The target is a bacterial polymerase beta nucleotidyltransferase domain-containing protein.

Target sequence: MPFGLSETTVRTIHTIFQQHPAIDQVIIYGSRAKGNYKQGSDIDLTLIGDALTHDDLLQIMHEINESSIPYLVDLSIFHDISDPAVREHIQRRGCVFYQKIT

Starting nanobody, numbered sequentially along the chain: EVQLLESGGGEVQPGGSLRLSCAASGFTIRTYPMSWYRQAPGKQREWVSIIFVLGGTDYAESVKGRFTISRDNAKNTLYLQMSSLRAEDTAVYYCARGRDGSSDLEGPEDEAYWGQGTLVTVKP

Predicted structure:
Amino acid sequence: MPFGLSETTVRTIHTIFQQHPAIDQVIIYGSRAKGNYKQGSDIDLTLIGDALTHDDLLQIMHEINESSIPYLVDLSIFHDISDPAVREHIQRRGCVFYQKIT
Amino acid sequence: EVQLLESGGGEVQPGGSLRLSCAASGFTIRTYPMSWYRQAPGKQREWVSIIFVLGGTDYAESVKGRFTISRDNAKNTLYLQMSSLRAEDTAVYYCARGRDGSSDLEGPEDEAYWGQGTLVTVKP
Repeated sequence: MPFGLSETTVRTIHTIFQQHPAIDQVIIYGSRAKGNYKQGSDIDLTLIGDALTHDDLLQIMHEINESSIPYLVDLSIFHDISDPAVREHIQRRGCVFYQKIT
Repeated sequence: EVQLLESGGGEVQPGGSLRLSCAASGFTIRTYPMSWYRQAPGKQREWVSIIFVLGGTDYAESVKGRFTISRDNAKNTLYLQMSSLRAEDTAVYYCARGRDGSSDLEGPEDEAYWGQGTLVTVKP
């Protein structure tokens, strides 16, 4: 189970992302990408896509929060992240969680 | 199951070049950061290079400017192009992948999957 997540959890989140064509990729980072997560650890995700807006982020967050997954998801847009330490962590530790299929 | 298989090692003269390959199976190489390590006789395994999922690379100071890491996603293969080889580059070279696709540190204790290694010998 990649990142300690069930296939059902991954599929649920991917289905939400598939409905948002501005998403090119989603990168998982933090403890689940590093392999040192605990059972209840948050899912740390950042969205990649030049056309993504803050309204997109809010709608995707809402849809994830309305889903049945038993985890908290921390969601951001990569190009809006200004903290260099956070950007470096994502770039060095991140793994591809979702890739748009065109 | 995750498997990594290195190839391309051999004997080479000082100043020569080699390209190492690491064929991956059981996962998609594009999804994860991938690393090269090496171990000289009697020494600890040391980090050499990493390629990140967003396309960045990094290198140990001892190999900067001489080694280039790359990958071919269509062939699911990681490469290390080595040039200007020196006697101190003699080692067994390993490719590695971290747990669930992440390498938190450039140290060997954070890697979960290793290949069997390929020997590079730079002649005196």

All structures and binding effects here are computed predictions, not experimental measurements.

What does F52->Y + S103->G + D104->Y do to the nanobody? F52 in CDR2 rests against target Q91 and R92. In CDR3, S103 and D104 form backbone hydrogen bonds to target R93, and D104 also touches target K34.

Result: The variant is predicted to diminish binding sharply. The model cannot place it reliably, so no contacts explain the loss.

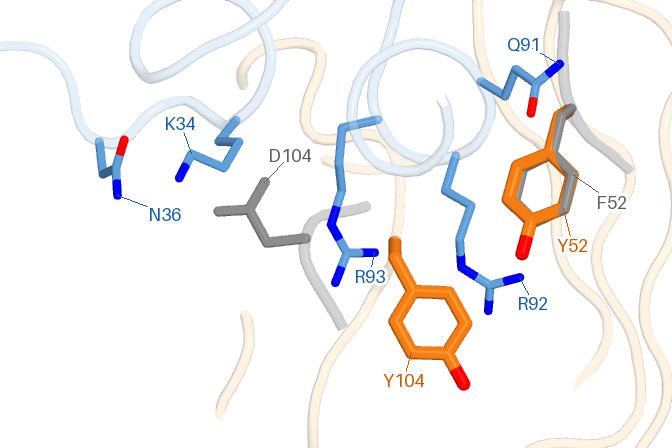
D104->Y and F52->Y near target K34, Q91, R92 and R93, with old side chains gray, new ones orange and target residues blue. In every panel, a dashed line is a polar contact in that particular model; the text follows the consensus of the predictions, so the two can differ.

What about S103->G + D104->Y + E106->D? This keeps F52 and shortens the CDR3 acid that forms a salt bridge with target R92.

Result: The predicted effect is positive, and this variant becomes the parent for further replacements. Y104 lies against target R92 and hydrogen-bonds to it, perhaps outweighing the loss of steady contacts at 103 and 106. Binder V53 and S102 pick up target G94 and R93 respectively, while D100 leaves target F3.

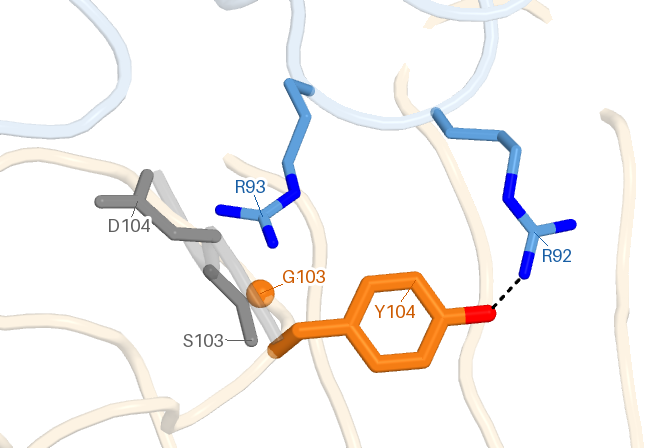
D104->Y and S103->G beside target R92 and R93.

How does T28->S + F52->Y + G56->V fare? F52 meets target Q91 and R92, whereas T28 in CDR1 and G56 in CDR2 have no lasting contacts.

Result: It underperforms badly in silico, with no dependable placement. The added hydroxyl at 52 and the lost flexibility at 56 cannot be judged separately.

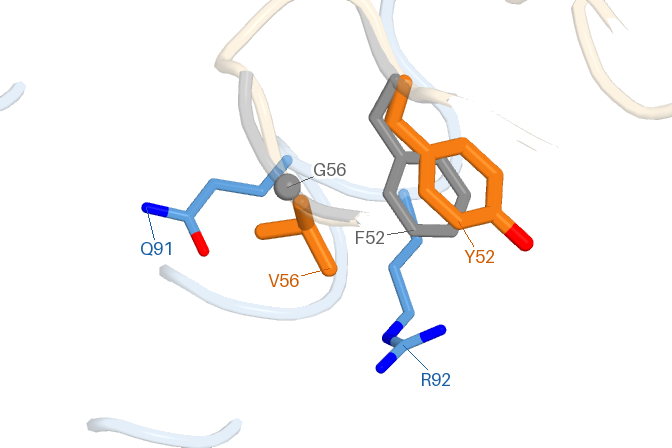
F52->Y and G56->V beside target Q91 and R92.

What follows from F52->N + L54->D + D58->G, all in CDR2? F52 touches target Q91 and R92, L54 nestles against target I27, F78 and Q91, and D58 pairs with target R92.

Result: This is expected to reduce affinity greatly. No clear complex emerges, but putting a charge against a hydrophobic patch while removing a ring and a salt bridge is plausibly costly.

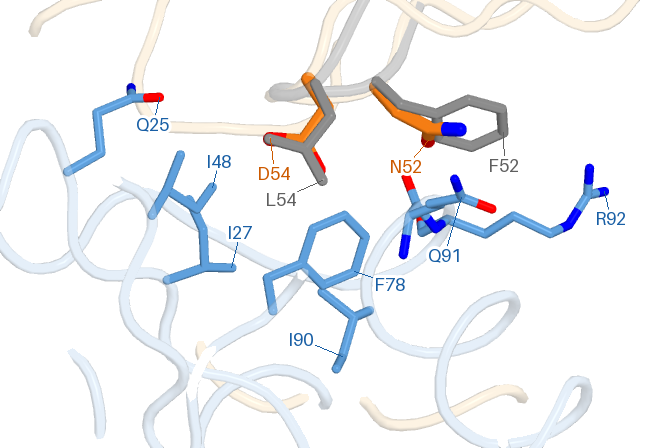
L54->D and F52->N near target I27, F78, Q91 and R92.

And F52->Y + G56->V + L105->V? Of these, only F52 has steady partners, target Q91 and R92; L105 sits in CDR3.

Result: The variant is predicted to boost binding and becomes the parent. The binder shifts, with Y52 against target R92, V56 against target Q91 and V105 grazing target R93. R30 gains a salt bridge to target D24, L54 reaches target I48, and G103 bonds backbone to backbone with target A33. Binder T31 loses its backbone bond to target V96, and Y32 and V53 leave target F3 and G94.

The same CDR2 pair fares poorly alongside T28->S, so its value seems to depend on context, perhaps on how V105 settles CDR3.

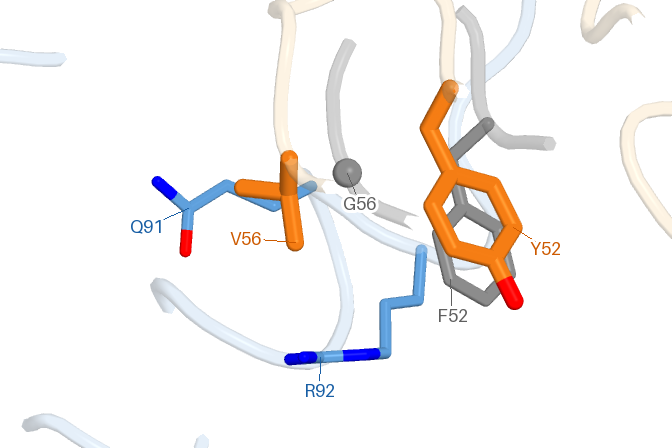
F52->Y and G56->V with target Q91 and R92.

Where does R30->Y + T57->D + G101->R lead? R30 pairs with target D24 and touches Q25. T57 brushes target R92, and G101 skims target F3, R32, A33 and C95.

Result: By the model, this variant is far less likely to bind, and its placement is uncertain. The salt bridge is forfeited, and arginine may not fit where glycine sat.

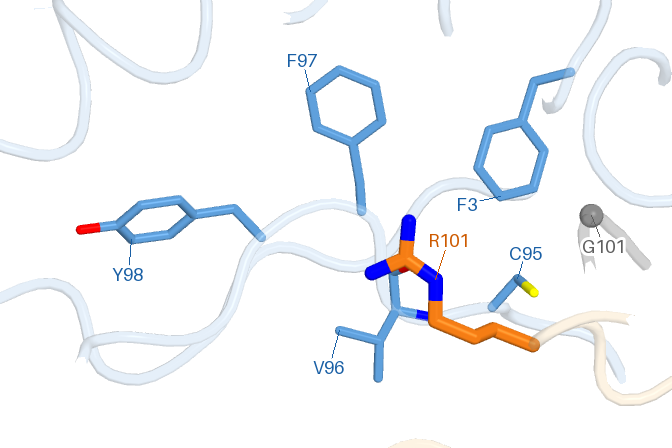
G101->R near target F3, C95 and V96.

What happens with L54->K + Y104->N + D106->W? In this parent, L54 contacts target I27, I48, F78 and Q91, Y104 lies against target A33, K34 and R93, and D106 forms a salt bridge with that R93.

Result: The predicted effect is strongly negative. There is no trustworthy structure, though each replacement removes a chemical match: a hydrophobic side chain, a broad ring or a complementary charge.

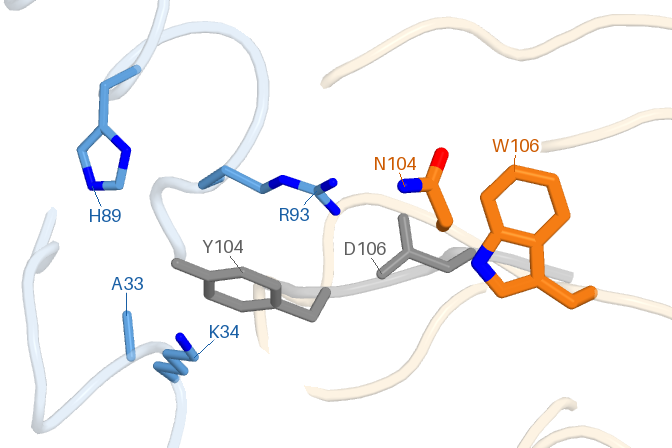
Y104->N and D106->W near target A33, K34, H89 and R93.

How about V53->I + V56->A + D58->S? The valines touch target V96 and Q91 respectively, and D58 pairs with target R92.

Result: The set is predicted to diminish binding severely, leaving no settled arrangement. Losing the acid and trimming position 56 may loosen CDR2's hold; isoleucine's share is unknown.

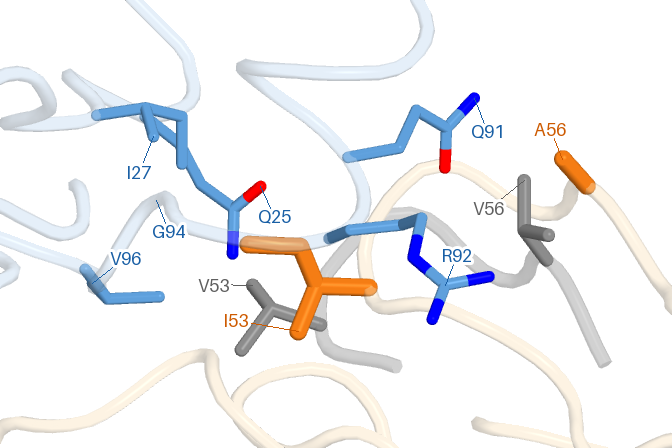
V53->I and V56->A near target Q91, R92 and V96.

What comes of Y52->L + L54->R? Y52 leans on target R92, and L54 occupies the patch around target I27, I48 and F78.

Result: This pair greatly underperforms the parent in silico. Its contacts cannot be read with confidence, but arginine, like aspartate and lysine, probably suits that nonpolar patch poorly.

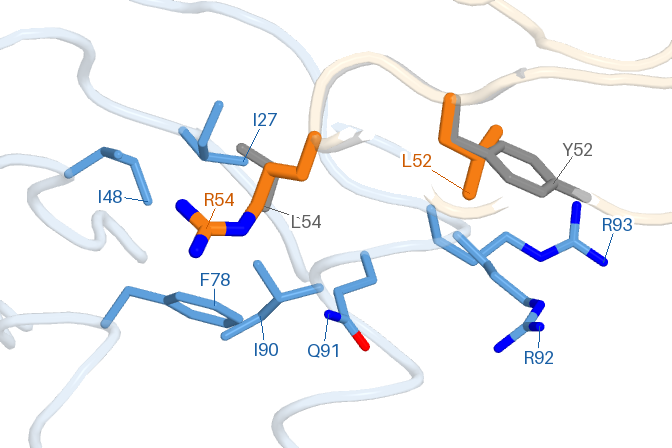
L54->R and Y52->L near target I27, I48, F78 and R92.

What does R30->K + Y52->F + G101->K bring? R30 meets target D24 and Q25, Y52 meets target R92, and G101 lies close to target F3.

Result: It is expected to reduce affinity steeply, and no reliable complex forms in the model. The first two replacements are conservative, which casts suspicion on bulk at 101 without isolating it.

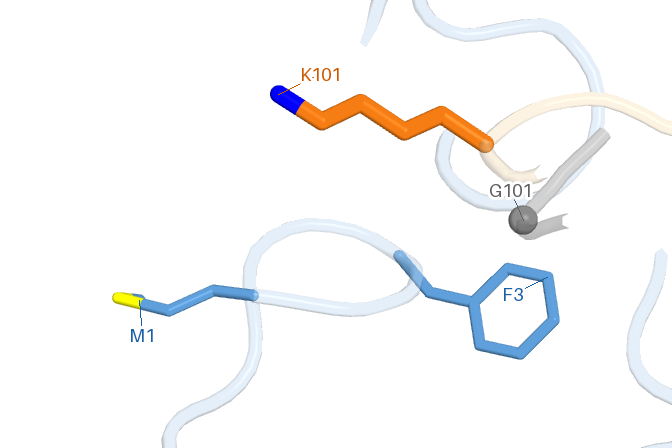
G101->K beside target M1 and F3.

What if the variant is R30->Q + Y52->D + S102->E? R30 pairs with target D24, Y52 rests on target R92, and S102 lightly touches target F3, A33 and C95.

Result: Binding is much less likely, by the model. In a shifted complex, D52 touches target Q91 and R92 and hydrogen-bonds to Q91, while Q30 and E102 only graze target V96 and K34. Binder T31 regains its bond to target V96, but the gains apparently cannot repay losing the salt bridge, V56's contact with target Q91, and the hold of G103 and Y104 on target A33.

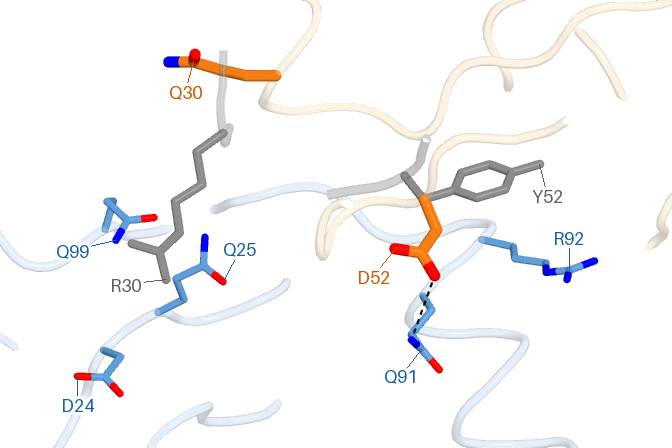
Y52->D and R30->Q near target D24, Q25, Q91 and R92.

How does Y52->E + V56->S compare? The old side chains lie against target R92 and Q91 respectively.

Result: The predicted effect is heavily negative. E52 forms a salt bridge with target R92, but S56 scarcely reaches target Q91. The binder moves, gaining some contacts while R30, V53 and Y104 lose theirs with target D24, V96 and A33 respectively. One attractive charge pair seems unable to offset disruption across all three loops.

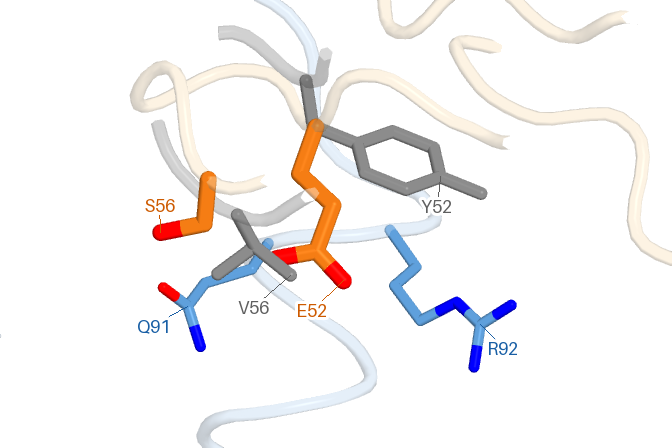
Y52->E and V56->S beside target Q91 and R92.

What about R30->S + T31->L + Y52->Q? In CDR1, R30 engages target D24 and Q25, and T31 touches target V96; Y52 contacts target R92.

Result: The variant underperforms by a wide margin in silico and cannot be positioned reliably. Giving up both the salt bridge and the aromatic ring is a plausible cause.

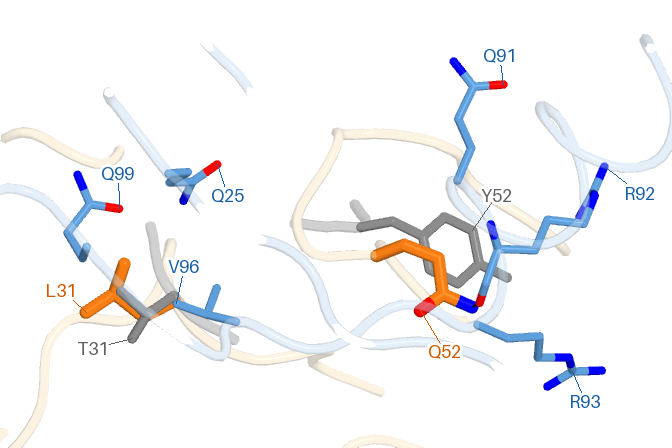
Y52->Q and T31->L near target Q91, R92 and V96.

What is the effect of Y52->F + Y104->P? Y52 sits against target R92, and Y104 against target A33, K34 and R93.

Result: The pair is predicted to diminish binding drastically. The complex is unresolved, but proline removes a broad contact surface and may bend CDR3 away from the target.

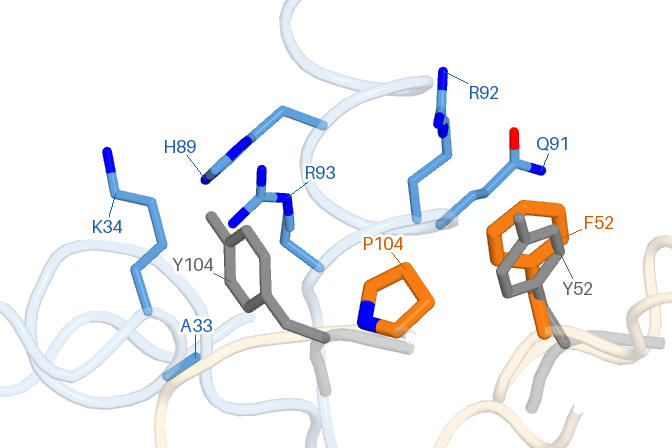
Y104->P and Y52->F near target A33, K34, R92 and R93.

How does the binder respond to R30->Q + T31->I + L54->K? R30 pairs with target D24, T31 meets target V96, and L54 covers target I27, I48, F78 and Q91.

Result: It is far less likely to bind, by the model, which finds no convincing fit. Charge at 54 and loss of the arginine are again reasonable suspects.

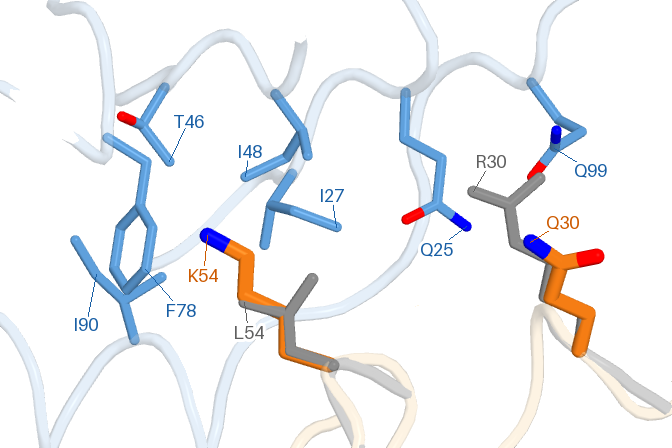
L54->K and R30->Q near target Q25, I27, I48 and F78.

And Y52->F + D106->L? Y52 touches target R92, while D106 pairs with the neighboring target R93.

Result: These replacements are expected to reduce affinity substantially, with no firm geometry to inspect. Leucine cannot keep the salt bridge, although the missing hydroxyl at 52 could also matter.

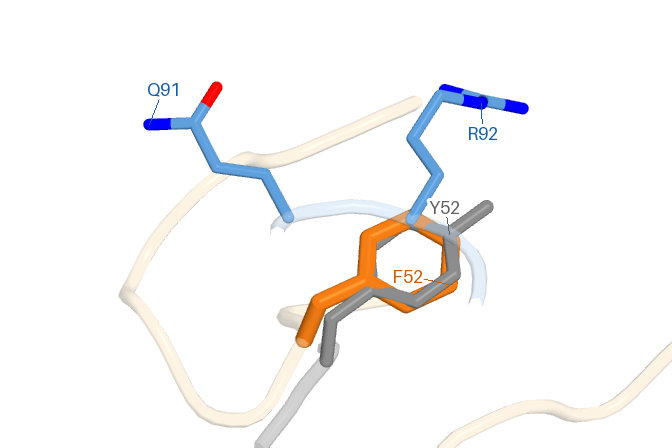
Y52->F beside target Q91 and R92.

How does T31->Y + D58->E + S102->W turn out? T31 rests against target V96, D58 pairs with target R92, and S102 skims target F3, A33 and C95.

Result: The predicted effect is sharply negative, with no reliable contacts to explain it. Glutamate keeps the charge, so crowding by the two large rings is one possibility.

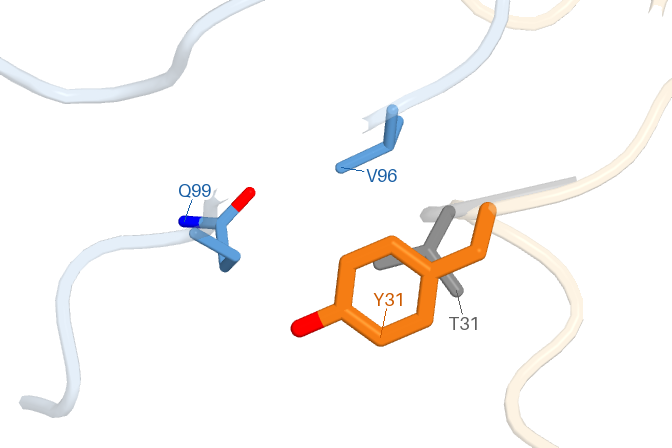
T31->Y beside target V96 and Q99.

What does T28->S + E111->Y do? Neither T28 in CDR1 nor E111 in CDR3 contacts the target consistently.

Result: The variant outperforms the parent in silico, and both replacements are kept. S28 just brushes target Q99, and Y111 has no steady partner. Elsewhere, binder R30 gains contact with target Q99, and S102 hydrogen-bonds to the backbone of target A33. The benefit may be indirect, through loop adjustments, and neither replacement can claim it alone.

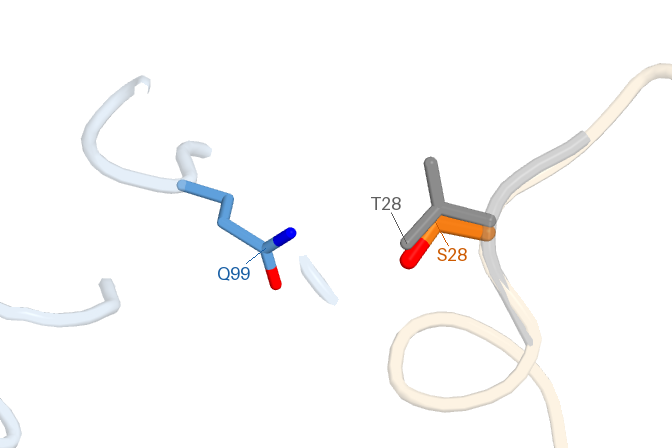
T28->S beside target Q99.

The best design carries T28->S + F52->Y + G56->V + S103->G + D104->Y + L105->V + E106->D + E111->Y. It is predicted to bind far better than the starting nanobody, with a confidently modelled interface.

Final sequence: EVQLLESGGGEVQPGGSLRLSCAASGFSIRTYPMSWYRQAPGKQREWVSIIYVLGVTDYAESVKGRFTISRDNAKNTLYLQMSSLRAEDTAVYYCARGRDGSGYVDGPEDYAYWGQGTLVTVKP

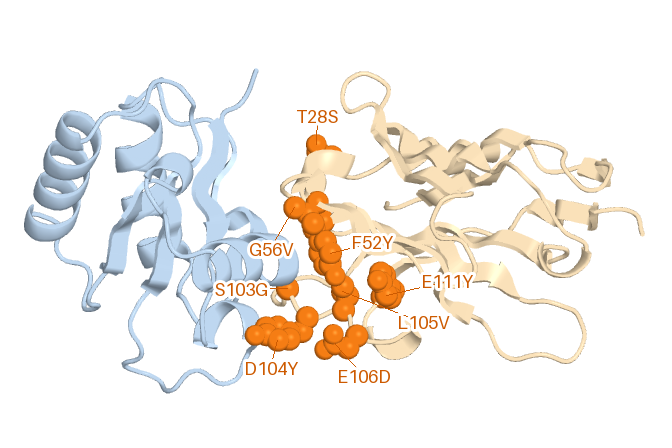
The final complex, with the target pale blue, the binder pale orange and side chains differing from the start as orange spheres.

What, then, does this target want? The predictions favor a hydrophobic CDR2 anchor, L54 against target I27, I48 and F78, flanked by V53 on target V96 and V56 on target Q91. They favor a tyrosine and an acid for each of two target arginines: binder Y52 and D58 for R92, and binder Y104 and D106 for R93. Arginine at binder position 30 complements target D24, while small residues at 101 to 103 seem to let CDR3 approach target A33.

Variants with charge at 54, bulk at 101 or 102, no ring at 52 or 104, or the final salt bridges removed are all disfavored, though no replacement is assessed alone.